The target was a rhodanese domain-containing protein from Candidatus Kaiserbacteria bacterium, possibly a single domain of a longer chain.

Target sequence: MFGFSLSPKEVSVKEAFEKIGADGHILLDVRTPGEVREVCVAGSKNISLELLENALEDLRGYTSIHVLCRSGSRSAYATQILHSNGITQAKNVAGGMIAWQQESLPTTRG

The site comprised helical residues F17 and E18, the following loop around I20, G21 and A22, strand residues H25 and I26, a second loop at A42 and G43, and P106 near the C-terminus. The binder was a 120-residue nanobody, numbered sequentially along its chain rather than by an antibody convention.

Starting nanobody: QVQLQESGGGLVQPGGSLRLSCAASGSFIRPYISGWYRQDPGKGRELVALITRNGIIQYAGSVKGRFTISRDNAKNTVYLEMSSLKPEDTAVYYCNAYIRLSGKPLQQFWGQGTQVTVSS

Predicted structure:
């Protein structure tokens, strides 16, 4: 008798916020530069989804990666790309910027 | 208690340079995010630059290539080196930090602000 499990490949926005700045960690925003300029998480790094595969070698050096987009959809796909390339420590931020703002977590303009 | 103290503002000619400093004081000051924001009268504060404890740096597009943020952990001080200054950079500059006090979530702290005026 098991209920549904949450994916081990996800973290909440609260978990993502609390990890910013931790050793070996990056919060990766895969939205477009225009989206980031309008609103983003302070301390995140923007690498848009279409450029993600160009950054794989840089990303391998992080022991913890949280992947963020607007709603969680693009970042879930980005997480799959990272996993397919051996970067299995990557986790999707469930609910993305929408959940981030719903939880009243800090934002800035990029 | 956490206090952020800015210094280094002033009047400078277009094309000039300034260095802002922000010293943090308190028992356990370990900023996770440190940064600089600026504000024109009657407007909200906008990001200029920030640096995370593990070295991730973010700049506003309007200052990229002209401003450099850095940190001296021994002095618990964050710097903003501003070069090629323009009249549009005139603003009050605020130091900002996110600090984890023992056993608590990250909290945001602000300095009192320092005026930068770029005028001939």
């Amino acid at each position: 008798m098991f209920g549904f499990s949450l994916s081990p490949k996800e973290v909440s926005v609260k978990e993502a916020f609390e990890k910013i700045g931790a050793d070996g960690h990056i919060l990766l925003d895969v939205r477009t530069p225009g989206e980031v300029r309008e609103v983003c998480v302070a301390g995140s790094k923007n690498i848009s989804l279409e450029l993600l595969e160009n950054a794989l070698e840089d990303l391998r050096g992080y022991t913890s990666i949280h992947v963020l987009c607007r709603s969680g959809s693009r970042s879930a796909y980005a997480t799959q790309i990272l996993h397919s390339n051996g970067i299995t420590q990557a986790k999707n931020v469930a609910g993305g910027m929408i959940a981030w703002q719903q939880e009243s977590l800090p934002t800035t303009r990029g | 208690q956490v206090q952020l103290q800015e210094s280094g503002g002033g009047l400078v000619q277009p094309g000039g340079s300034l260095r802002l400093s922000c010293a943090a004081s308190g028992s356990f000051i370990r900023p996770y995010i440190s940064g600089w924001y600026r504000q024109d009268p009657g407007k909200g504060r906008e990001l200029v630059a920030l640096i995370t404890r593990n070295g991730i740096i973010q700049y506003a597009g309007s200052v990229k290539g002209r401003f450099t943020i850095s940190r001296d952990n021994a002095k618990n001080t964050v710097y903003l080196e501003m070069s090629s200054l323009k009249p549009e950079d005139t603003a009050v500059y605020y130091c900002n930090a996110y600090i984890r006090l023992s056993g608590k979530p990250l909290q945001q702290f602000w300095g009192q602000g320092t005026q930068v005026t770029v005028s001939s």

All structures here were computed, and every verdict on binding came from a predicted interface score rather than a measurement. Each mutant was built on the best design so far, called the incumbent, and compared with it. Every replacement was in the nanobody.

## Mutant 1: L106->M

L106, in CDR3, lay against target F17. Methionine here was predicted to strengthen binding, and this mutant became the incumbent. M106 kept the F17 contact, reached target E18 and formed a backbone hydrogen bond with it, while binder I33 picked up target A42. The longer, more flexible side chain probably fitted this stretch of helix better.

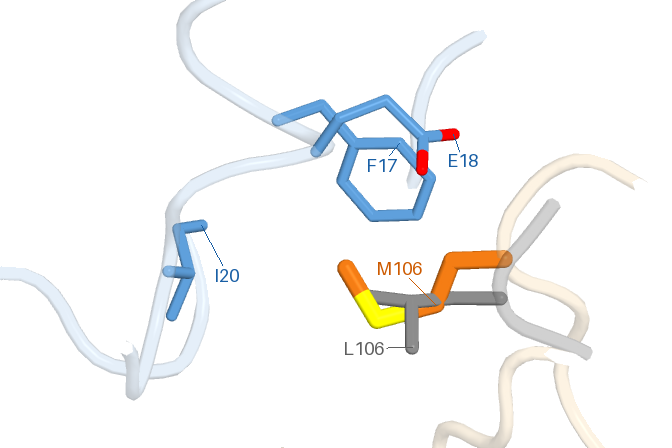
L106->M beside target F17, E18 and I20, with the old side chain gray, the new one orange and target residues blue. Only one of the repeated predictions is pictured each time, with dashes for its possible hydrogen bonds; the discussion ignores those that don't recur across predictions.

## Mutant 2: P105->Y

The neighboring CDR3 residue, P105, only grazed target E18. Tyrosine was predicted to be harmless but no improvement, so proline stayed. Y105 rested on E18, while binder I33 lost its contact with target A42, and the gain and loss may have offset each other.

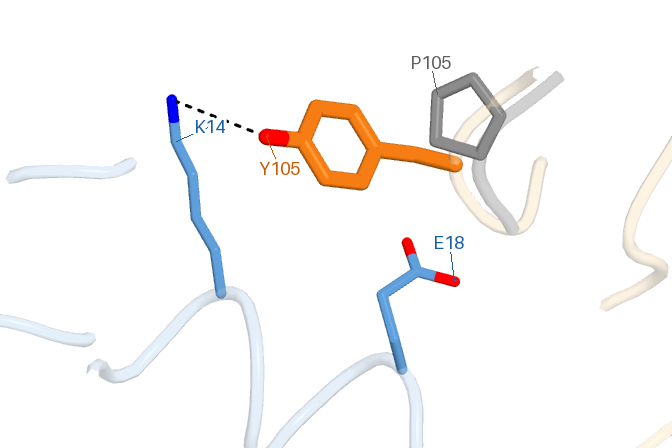
P105->Y with target K14 and E18.

## Mutant 3: Y98->N

The ring of Y98 in CDR3 sat against target F17 and P106. Asparagine was predicted to destabilize the complex greatly. The nanobody adopted a different pose, in which N98 touched and hydrogen-bonded to target Y62. A small amide presumably could not cover the nonpolar patch that had helped fix the original orientation.

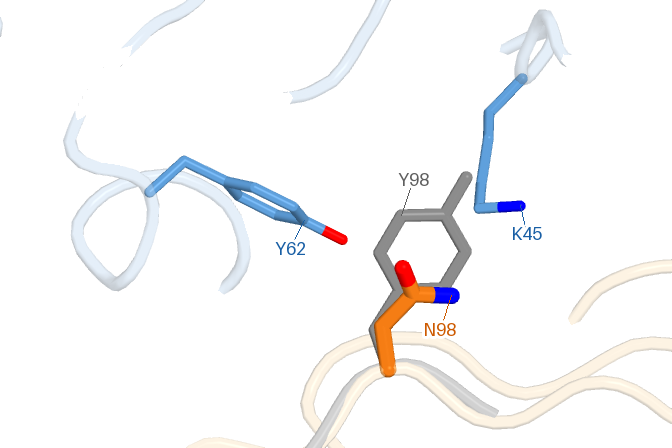
Y98->N near target K45 and Y62, with the old binder superimposed on the new pose.

## Mutant 4: R100->Y

R100 in CDR3 formed a salt bridge with target E18 and a hydrogen bond to its backbone. The tyrosine mutant was far inferior by the score, and it could not be placed on the target reliably. Exchanging a flexible cation for a neutral ring removed the charge pairing, a likely cause.

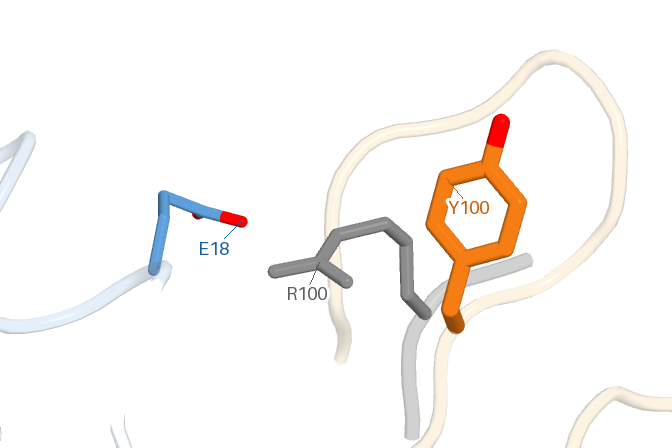
R100->Y by target E18, overlaid on the incumbent's pose.

## Mutant 5: N54->L

N54 in CDR2 nestled against target G21 and A22, shared a main-chain hydrogen bond with G21, and bonded to the backbone of A22 and H25. Leucine was computed to be highly unfavorable, leaving no dependable binding geometry. Although similar in size to asparagine, it had no polar side-chain atoms, which probably left the loop's backbone groups without a partner.

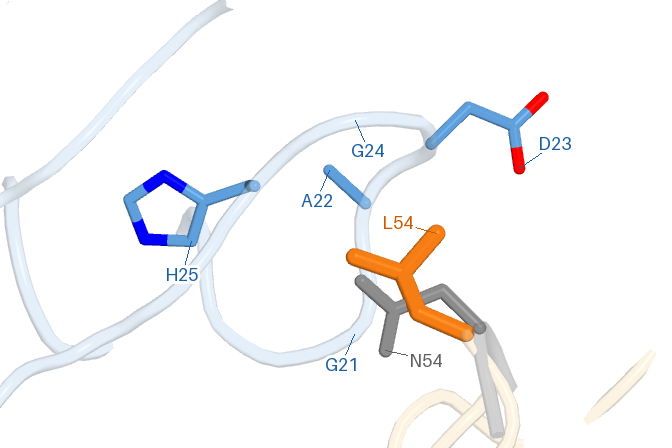
N54->L at the target stretch from G21 to H25, overlaid on the incumbent's pose.

## Mutant 6: T52->R/P105->K

T52 in CDR2 rested on target G43, and P105 in CDR3 brushed target E18. Together, arginine and lysine were predicted to weaken binding severely, and the modelled orientation became uncertain. Arginine may have been too large for the space beside G43, but the effects of the two replacements could not be separated.

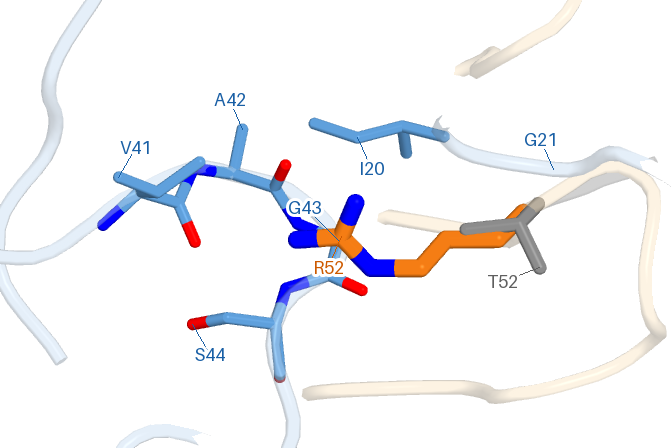
T52->R among target I20, G21 and V41 to S44, overlaid on the incumbent's pose.

## Mutant 7: T52->S

This replacement removed just a methyl group from the threonine lying on target G43. It was predicted to be very harmful. S52 left G43 and made only glancing contact with target G21, and binder N54 no longer sat against target A22. With serine and the arginine-containing mutant both faring badly, the position appeared to need a close steric fit.

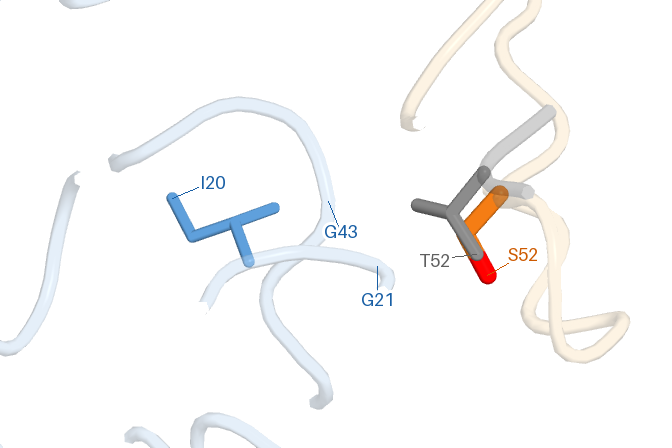
T52->S with target I20, G21 and G43.

## Mutant 8: Y32->R

Y32 in CDR1 leaned on target G21. Arginine was predicted to stabilize the complex greatly, and this mutant took over as incumbent, retaining M106. R32 lay along target I20, G21 and A22 and hydrogen-bonded to the backbone of E18 and I20. Its guanidinium likely suited the carbonyl oxygens exposed at the end of the helix.

Elsewhere, binder Q58, already bonded to the backbone of target G43, added bonds to the backbone of V41 and S44 and contact with A42. Binder I33 lost target A42, and R100 kept its salt bridge to E18 but lost the backbone bond.

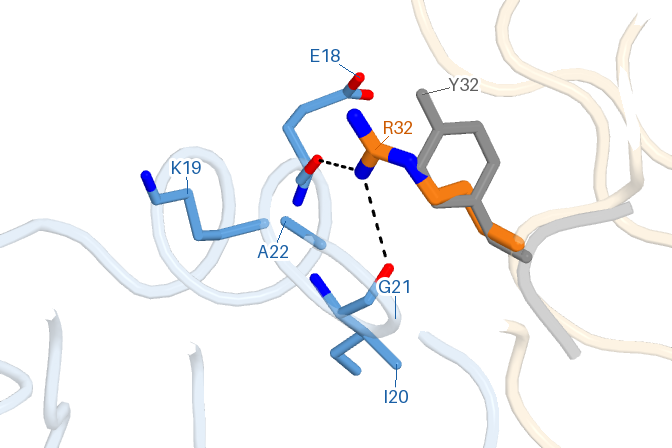
Y32->R along target E18 to A22.

## Mutant 9: R32->K/R100->K

R32 bonded to the backbone of target E18 and I20 and covered the adjoining loop, while R100 paired with the charge of E18. The double lysine mutant was computed to be strongly unfavorable. K32 kept the backbone bonds but lost the packing, and K100 scarcely reached E18. Binder Q58 also lost target V41 and A42, and framework L47 lost target T108, although T52 and I56 gained contacts. Positive charge alone was evidently insufficient at one or both positions, perhaps because lysine lacks arginine's reach and flat head.

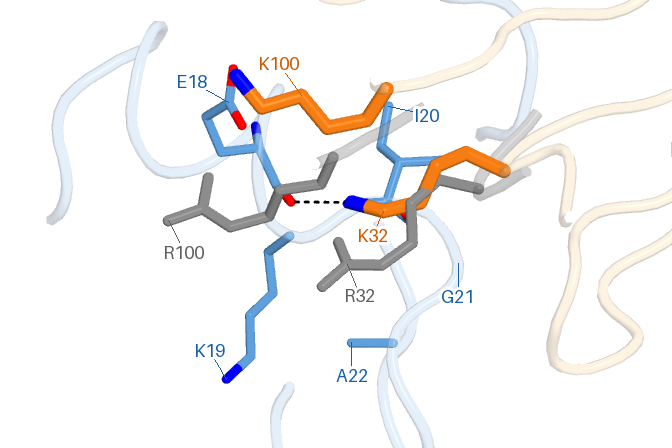
R32->K/R100->K with target E18 to A22.

## Mutant 10: R32->Y/Q58->F

This mutant restored tyrosine in place of R32, which lay along target I20 to A22. It also replaced Q58 in CDR2, which bonded to the backbone of target V41, G43 and S44. A large destabilization of the complex was predicted, and no trustworthy pose emerged. Y32 had supported a defined pose in mutant 1, which differed only by having Q58. That implicated phenylalanine, whose ring could not form glutamine's hydrogen bonds, in addition to the loss of R32.

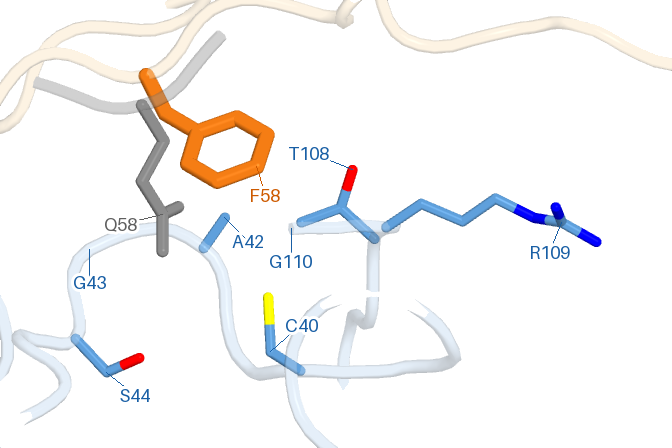
Q58->F with target C40, A42 to S44 and T108 to G110.

## Mutant 11: I33->L

I33 in CDR1 made a nonpolar contact with target I20. Leucine was about equal by the score, and the incumbent stood. L33 touched both I20 and target A42, and binder T52 regained target G43. Either aliphatic shape seemed to serve, and the added contacts brought no clear benefit.

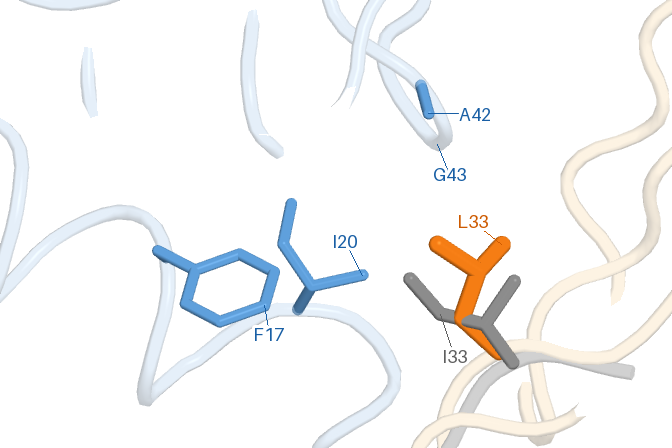
I33->L with target F17, I20, A42 and G43.

## Mutant 12: Q58->Y

Q58 lay against target A42 and G43 and bonded to the backbone of V41, G43 and S44. Tyrosine was predicted to weaken binding greatly. Y58 instead touched target G110 and bonded to its backbone, while binder L47 lost target T108. As with phenylalanine, a bulky ring apparently could not stand in for a slender amide that both donates and accepts hydrogen bonds along this loop.

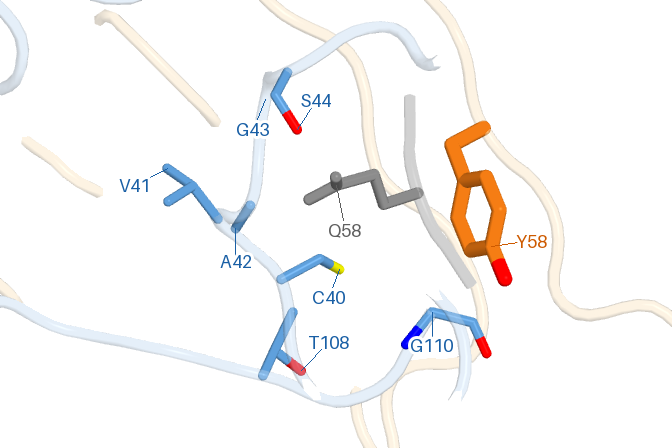
Q58->Y with target C40 to S44, T108 and G110.

## Mutant 13: N54->Y/Y59->L

Both replacements were in CDR2, where N54 bonded to the backbone of target A22 and H25, and Y59 only skimmed target R109. The pair was far inferior by the score, with no settled placement of the nanobody. The earlier leucine result made the loss of N54 the likelier cause, though this mutant could not establish that.

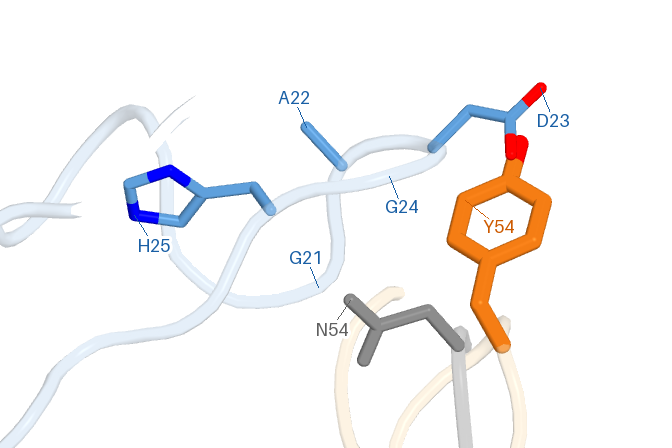
N54->Y at target G21 to H25.

## Mutant 14: I56->M

In the incumbent, I56 of CDR2 lightly touched target G43 and S44. Methionine was computed to be unfavorable, though not drastically. M56 settled against target S44 and K45, and binder R53 gained a salt bridge with target D23. These added contacts did not explain the decline.

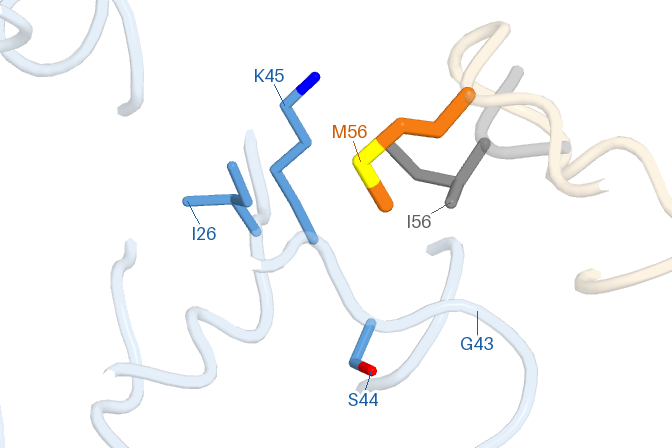
I56->M with target I26 and G43 to K45.

## Mutant 15: N54->R

Arginine replaced the short amide that sat against target G21 and A22 and bonded to the backbone of A22 and H25. The prediction was for much weaker binding. R54 made only faint contact with target G21, G24 and H25, and binder Q58 lost target V41 and A42. Arginine could donate hydrogen bonds but was probably too long to make them here.

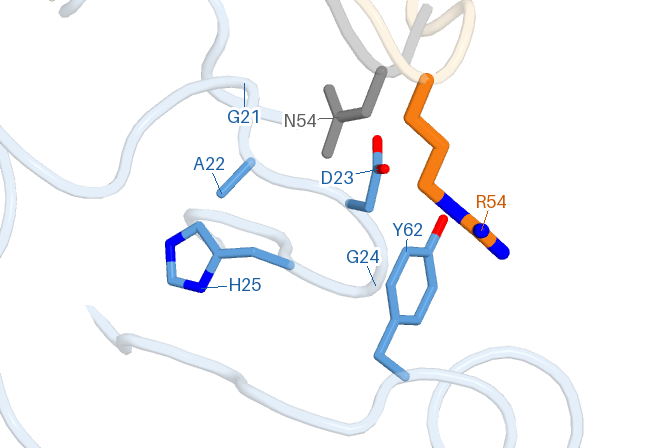
N54->R with target G21 to H25 and Y62.

## Mutant 16: N54->Y

Tyrosine was now introduced alone at N54, the partner of the target backbone at A22 and H25. It was predicted to be very harmful even without Y59->L. Y54 rested on target D23 and lacked the former hydrogen bonds. Binder R32 lost its bond to target I20 and its contact with A22, and L47 lost T108, although binder Y37 and L50 gained target T108 and G43, respectively. Taken together, leucine, arginine and tyrosine suggested that this position needed both small size and polarity.

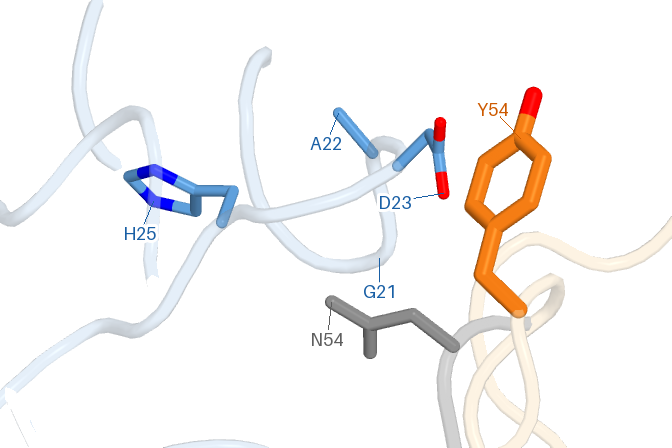
N54->Y with target G21, A22, D23 and H25.

## Mutant 17: Y59->N

Y59 had only marginal contact with target R109. Asparagine was computed to be neutral and was not carried forward. N59 had no persistent partner on the target, while binder T52 regained target G43. The ring therefore seemed to contribute little.

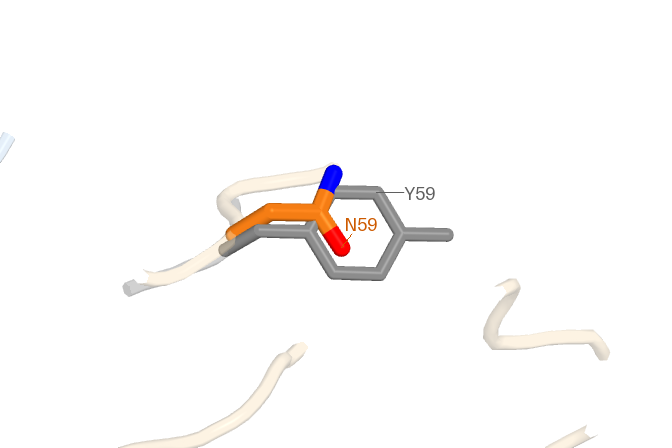
Y59->N, with no target residue near enough to draw.

## Mutant 18: I33->P

Proline replaced the CDR1 isoleucine that rested on target I20. This was predicted to destabilize the complex severely, and the binding mode could no longer be determined. Since leucine had been tolerated, proline's short reach or its constraint on the backbone next to R32 was probably responsible.

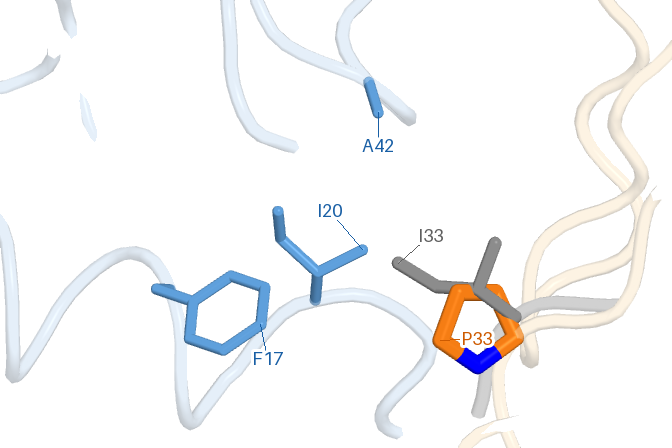
I33->P with target F17, I20 and A42, overlaid on the incumbent's pose.

## Mutant 19: S34->M/Y59->R

S34 in CDR1 had no lasting target contact, and Y59 in CDR2 just grazed target R109. The combination was predicted to be helpful and became the incumbent. Neither new side chain held a steady contact with the target. However, binder I33, T52 and I56 gained target A42, G43 and I26, respectively, while L47 lost T108 and N54 lost its packing on G21. The benefit may have come from an indirect adjustment of the loops, and neither replacement could be credited alone.

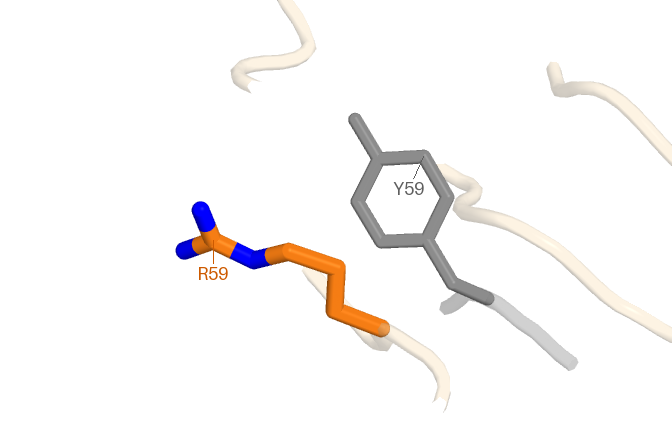
Y59->R, with no target residue within drawing range.

## The resulting design

Mutant 19 was the best overall, carrying Y32->R/S34->M/Y59->R/L106->M. It was far superior to the starting nanobody by the score, and its interface was predicted with confidence.

Final nanobody: QVQLQESGGGLVQPGGSLRLSCAASGSFIRPRIMGWYRQDPGKGRELVALITRNGIIQRAGSVKGRFTISRDNAKNTVYLEMSSLKPEDTAVYYCNAYIRLSGKPMQQFWGQGTQVTVSS

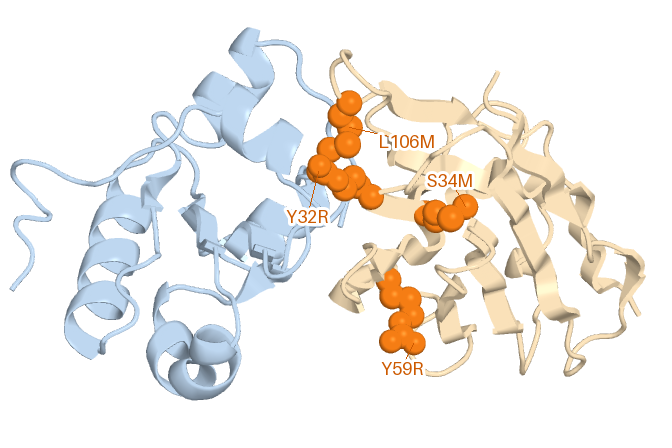
The final complex, with the target pale blue, the binder pale orange and side chains that differ from the start as orange spheres.

## What the predictions favored

Much of this site was exposed backbone, and the predictions favored polar side chains of the right length to meet it. Those were arginine at binder position 32 for target E18 and I20, asparagine at 54 for A22 and H25, and glutamine at 58 for V41, G43 and S44. Arginine at 100 supplied the charge partner for target E18.

Nonpolar contacts completed the modelled interface. The predictions favored tyrosine at binder position 98 over target F17 and P106, methionine at 106 against F17 and E18, isoleucine or leucine at 33 against I20, threonine at 52 against G43, and isoleucine over methionine at 56. The final model also placed binder R30 in a salt bridge with target D23, Y37 in a hydrogen bond with T108, and L50 against A42, but none of these positions was varied.

Positions 59 and 105 each tolerated a very different residue, and M34 with R59 was favored as a pair. The predictions argued against bulky or nonpolar side chains at 54, aromatic rings at 58 or 100, smaller residues at 52 or 98, proline at 33, and exchanging the arginines at 32 and 100 for lysines together. Extra contacts alone did not reliably improve predicted binding, whereas both improved incumbents with R32 preserved the backbone hydrogen bonds made from positions 32, 54 and 58.